Side-chain recognition between a minibinder and the GDSL esterase/lipase EXL1

A protein surface that mixes hydrocarbon, charge and exposed backbone sets a difficult chemical problem. A partner has to cover the nonpolar groups closely while compensating the polar ones for the water it displaces. The site considered here, on the GDSL esterase/lipase EXL1 from the PACMAD clade of grasses, spread these demands over helices, loops and the edge of a β-strand.

Target sequence: MPPVGCVPSQRTLGGGLATRACEPKRNEVALLYNARAQELIAAFNNNNSDVLVVFLDIYSILDDLMERGEEYGFSETTRGCCGTGTIEVTGLCDSRFVSVCDDVSQHVFFDSYHPTERAYRIIVNDIFLNYGHVLFS

Starting minibinder, 76 residues: GGFASRDELYDVFAAADPDNPNAAPEAQLARIPDPAIRRRRRRGYHAMRDFFEREHPELRPFSAYAGSSMAFIDRR

All structures and binding effects described here were predicted by computation, and none was measured.

In the starting model, the binder's first helix laid L9, Y10 and F13 against a patch that included target Y120, V124 and I127. Its third helix covered target Y33, R36 and L40, and its fourth helix met the loop bearing target Y113. Near its C-terminus, a binder strand paired with the backbone of target L52 and V54. Each mutant was made from the best design so far and compared with it.

Mutant 1. L59K was predicted to weaken binding. In the starting design, L59 lay in the binder loop after the third helix and rested against V29 on a target helix. The mutant could not be placed reliably on the target, so the lysine's contacts were unknown. A charged side chain was probably a poorer partner for valine than the branched hydrocarbon it replaced.

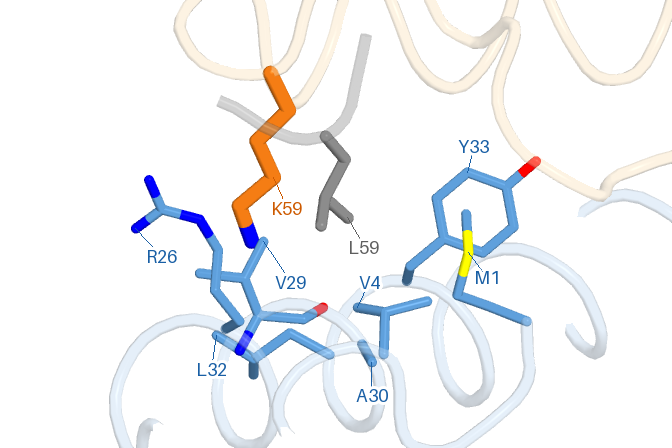
L59K overlaid on the earlier design's pose, with the old side chain in gray, the new one in orange and target residues, including R26, V29 and Y33, in blue. In every panel, a dashed line is a polar contact in that particular model; a bond that most other predictions lack is treated as absent in the text.

Mutant 2. F52D/Y65E ranked lower than the starting design. Binder F52, in the third helix, had covered target Y33 and R36. Binder Y65, in the fourth, had touched target P2 and Y113 and hydrogen-bonded to the backbone of the latter. No dependable model of the new complex emerged. Exchanging both rings for carboxylates plausibly sacrificed nonpolar contact, but the cost could not be divided between the substitutions.

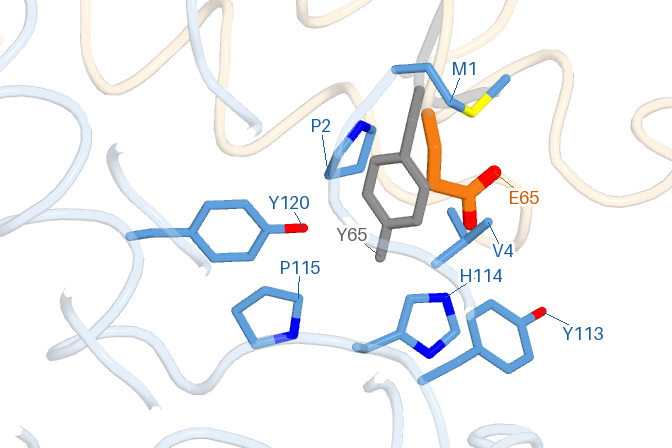
The Y65E substitution with target P2, Y113, H114 and P115 nearby.

Mutant 3. F3T was computed to be unfavorable. From the binder's N-terminal loop, F3 had lain against target L135 and F136 and formed a main-chain hydrogen bond with L135. Threonine could in principle keep that bond, although the mutant's binding geometry was uncertain. The likelier loss was the broad hydrophobic face of the ring.

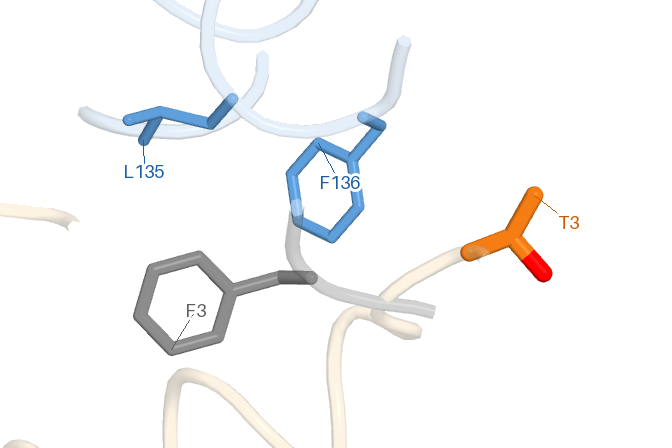
F3T superimposed on the earlier design's pose beside target L135 and F136.

Mutant 4. S69Y/I73W was expected to reduce affinity sharply. Binder S69, at the end of the fourth helix, had hydrogen-bonded to the backbones of target M1 and L56. In the binder strand, I73 had paired with target L52 and contacted target L135. Two much larger side chains may have obstructed the close approach that strand pairing requires, though there was no trustworthy pose to confirm this or to single out either one.

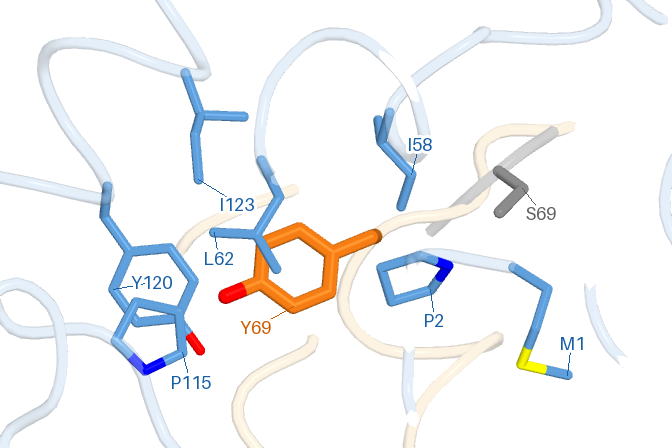
S69Y overlaid on the earlier design's pose among target M1, P2, I58 and Y120.

Mutant 5. Weaker binding was predicted for F13E. The phenylalanine had projected from the binder's first helix onto target L56 and I127. Where the glutamate would settle was unclear, but neither aliphatic residue could offer a carboxylate anything in return for its lost water. The result suggested a preference for a nonpolar group here.

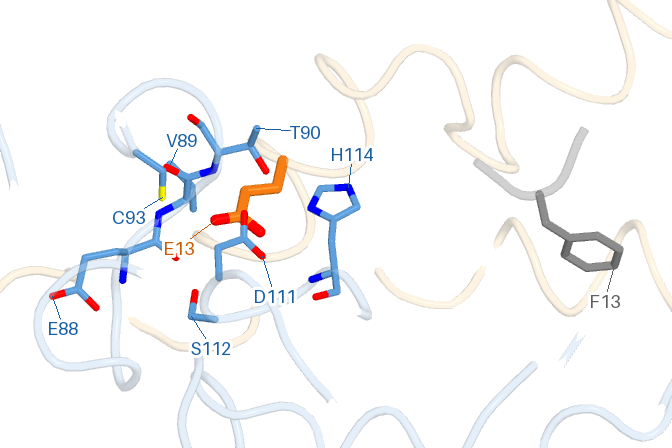
F13E laid onto the earlier design's pose, with target E88, T90, D111 and H114 among the residues drawn.

Mutant 6. R75F ranked lower. Binder R75, in the loop just beyond the strand, had made a main-chain hydrogen bond with target D50 and lain against target D50 and L52. The phenylalanine's contacts could not be established. A flexible, positively charged side chain may have suited the neighborhood of an aspartate better than a rigid ring did.

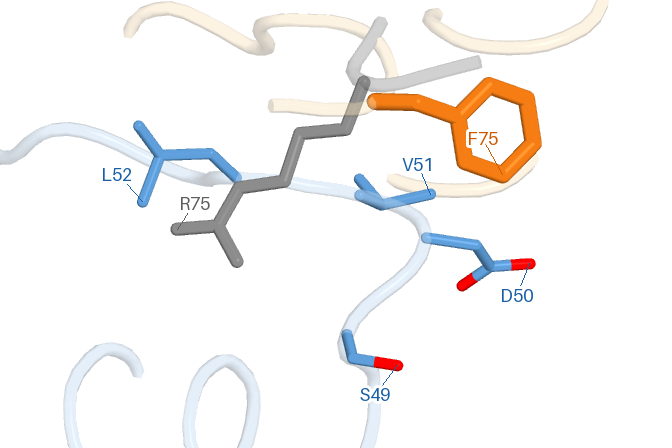
R75F alongside target S49, D50, V51 and L52.

Mutant 7. The single substitution S69M was computed to be unfavorable. Methionine lacked the hydroxyl with which serine had bonded to the backbone of target M1, and it needed more room beside the main-chain link to target L56. Although the modelled complex was unreliable, this result and mutant 4 were both consistent with a position suited to a small polar residue.

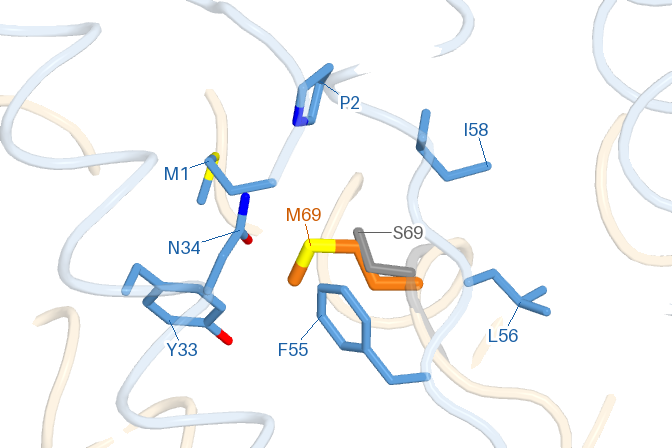
S69M with target M1, F55, L56 and I58 around it.

Mutant 8. F52N/A71S ranked far lower than the starting design. Asparagine replaced the binder ring that had covered target Y33 and R36, and serine added a hydroxyl where the binder strand paired with target V54. Making both sites more polar may have raised the cost of burying them. With no credible pose, and neither substitution tested alone, the size of the drop remained unexplained.

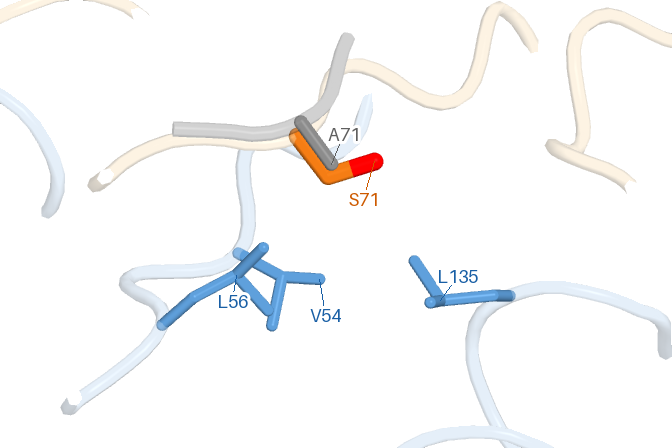
The A71S substitution near target V54, L56 and L135.

Mutant 9. S5V was expected to reduce affinity. Binder S5, just ahead of the first helix, had only grazed target F136, and the valine's placement was unresolved, so the contacts did not explain the result. Serine often caps the start of a helix, and the penalty may have arisen within the binder itself.

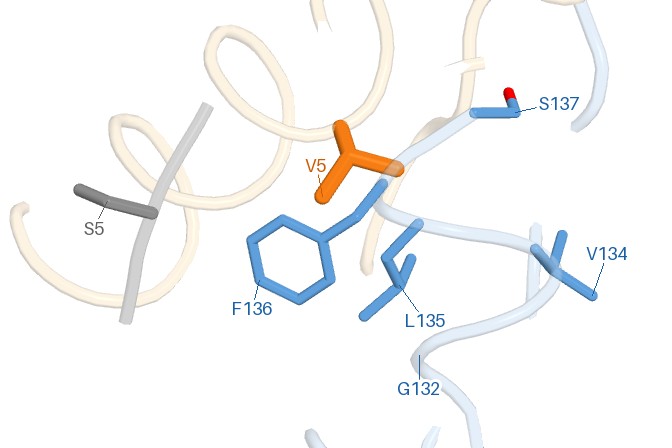
S5V superimposed on the earlier design's pose near target L135, F136 and S137.

Mutant 10. G2I/F52W was predicted to weaken binding. Binder G2 had made only marginal contact with target L135 and S137, whereas F52 had sat against target Y33 and R36. Isoleucine could have restricted the N-terminal loop, or tryptophan could have crowded the target helix. The mutant's structure was too uncertain to distinguish these possibilities.

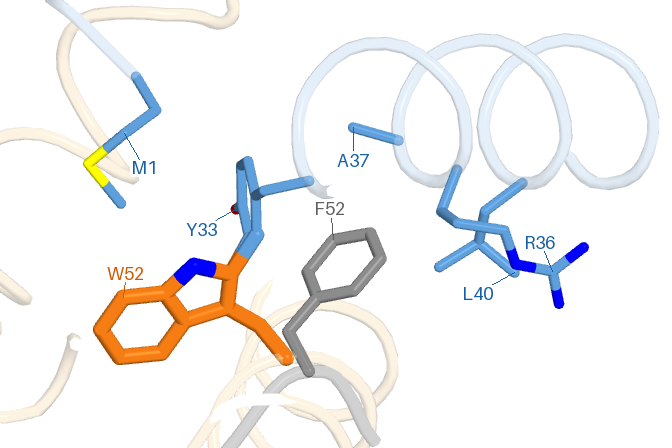
The F52W substitution with target Y33, R36, A37 and L40.

Mutant 11. A71R ranked lower. The alanine had contributed to the binder strand through a backbone hydrogen bond with target V54. No firm contacts could be assigned to arginine, but a long, charged side chain was presumably hard to accommodate along this largely nonpolar stretch of the target.

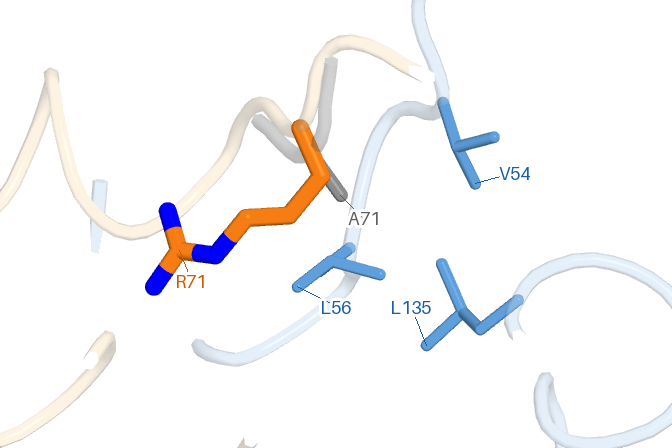
A71R beside target V54, L56 and L135.

Mutant 12. Reduced affinity was expected for F13A. Unlike F13E, this substitution removed the ring from target L56 and I127 without introducing a charge. It too gave no reliable pose, but together the two mutants implied that binder position 13 needed hydrophobic bulk beyond what a methyl group could supply.

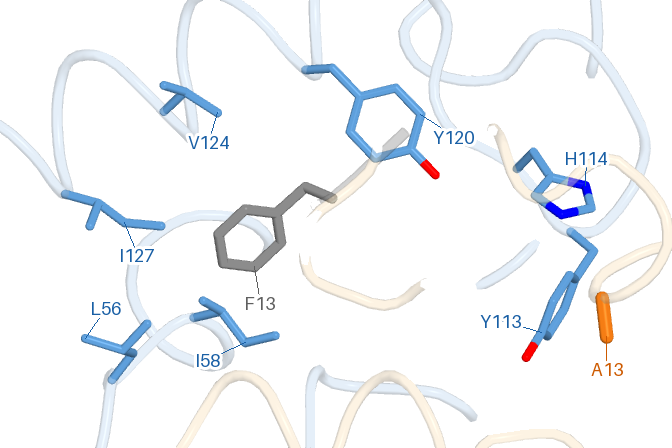
F13A overlaid on the earlier design's pose with target L56, Y120, V124 and I127.

Mutant 13. L59H was computed to be unfavorable. Histidine, whose contacts remained undetermined, was the second polar replacement to fall short of leucine opposite target V29. Simple aliphatic contact appeared to suit this spot. The starting design was still the best design so far.

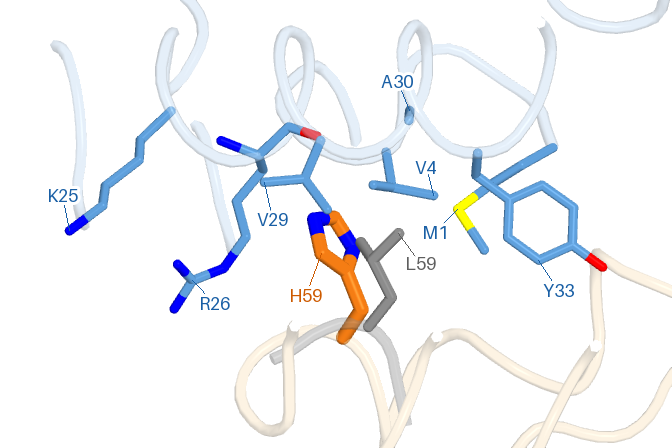
L59H near target R26, V29, A30 and Y33.

Mutant 14. A64F was predicted to strengthen binding. In the binder's fourth helix, alanine had scarcely reached target Y113, whereas phenylalanine lay against both Y113 and H114 of that target loop. Binder F13 also gained contact with target V124. The new aromatic packing apparently outweighed the loss of the salt bridge from binder D7 to target R121, and of the packing of binder Y65 and A66 against target Y113 and Y33, respectively. A64F was carried forward.

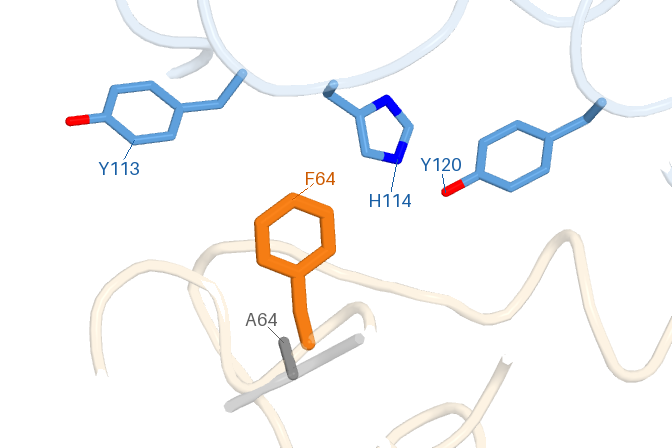
A64F with target Y113, H114 and Y120.

Mutant 15. R75Y ranked lower than the A64F design and was not retained. Tyrosine preserved the main-chain hydrogen bond to target D50 but lost arginine's contact with target L52. Elsewhere, binder A16 lost its hydrogen bond to target H114, and binder R41 parted from target F44 and V51. A new salt bridge from binder R43 to target D50, with added packing on target F44 and L135, evidently did not compensate. As with R75F, a ring seemed a poor substitute for arginine.

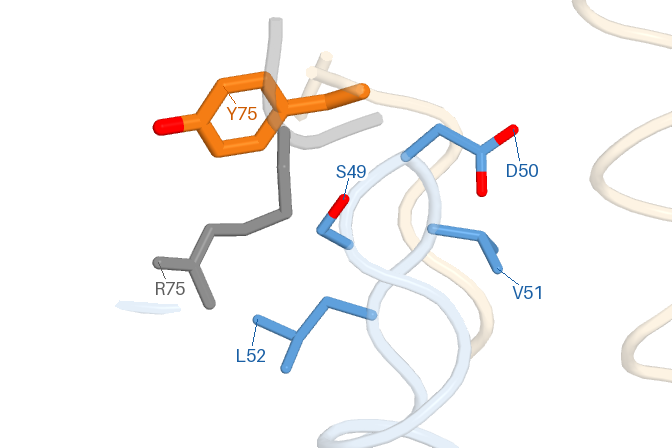
R75Y alongside target S49, D50, V51 and L52.

Mutant 16. F51E/F52L was expected to enhance affinity greatly over the A64F design. In that design, F51 of the binder's third helix had merely brushed target R36. Glutamate formed a salt bridge with that arginine and also lay against target L40. Next to it, leucine kept the contacts that F52 had made with target Y33, R36, A37 and L40, so a ring was not needed to cover them. Binder M48, E55 and Y65 gained contact with target I41, R36 and V4, respectively, while binder R41 lost target F44. Charge pairing beside preserved hydrophobic packing was a plausible explanation, but neither substitution was tested alone, and both were kept.

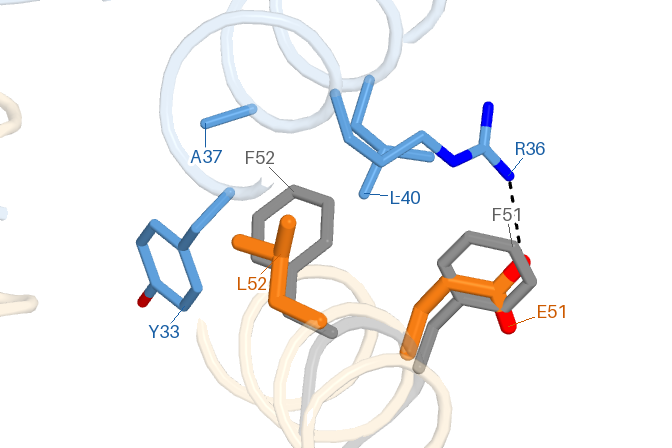
F51E/F52L with target Y33, R36, A37 and L40.

The best design overall carried F51E/F52L/A64F and ranked far higher than the starting design.

Final sequence: GGFASRDELYDVFAAADPDNPNAAPEAQLARIPDPAIRRRRRRGYHAMRDELEREHPELRPFSFYAGSSMAFIDRR

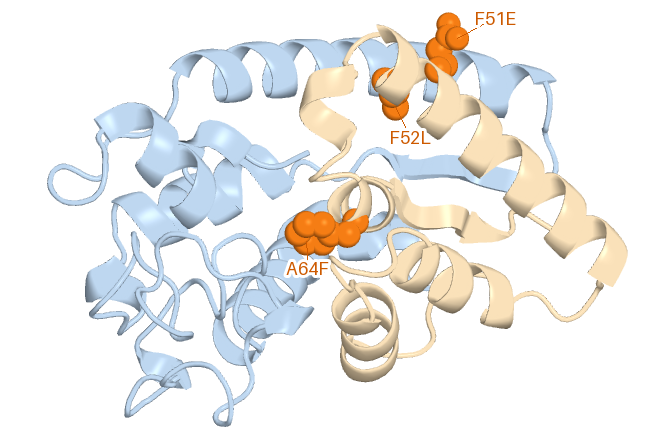
The whole final complex, with the target in pale blue, the binder in pale orange and the side chains changed by F51E/F52L/A64F as orange spheres.

For this target, the predictions favored hydrophobic side chains matched to each patch: binder F3 against target L135 and F136, binder F13 against target L56 and V124, binder L59 against target V29, and a ring at binder position 64 against target Y113. Along the target helix bearing R36, they favored glutamate at binder position 51 together with leucine at 52, pairing the charge while covering the adjacent nonpolar surface. Binder Y65 retained its hydrogen bond to the backbone of target Y113. In and around the paired strand, the preferred binder residues were a small hydrogen-bonding serine at 69, a compact alanine at 71 and arginine at 75.

The binder substitutions to avoid, by the same predictions, were polar or much smaller residues at 3 and 13, polar residues at 59, valine at 5, long side chains at 69 and 71, and aromatic rings at 75. Aspartate, asparagine or tryptophan at 52, glutamate at 65 and tryptophan at 73 were also disfavored, although each was seen only in a double mutant.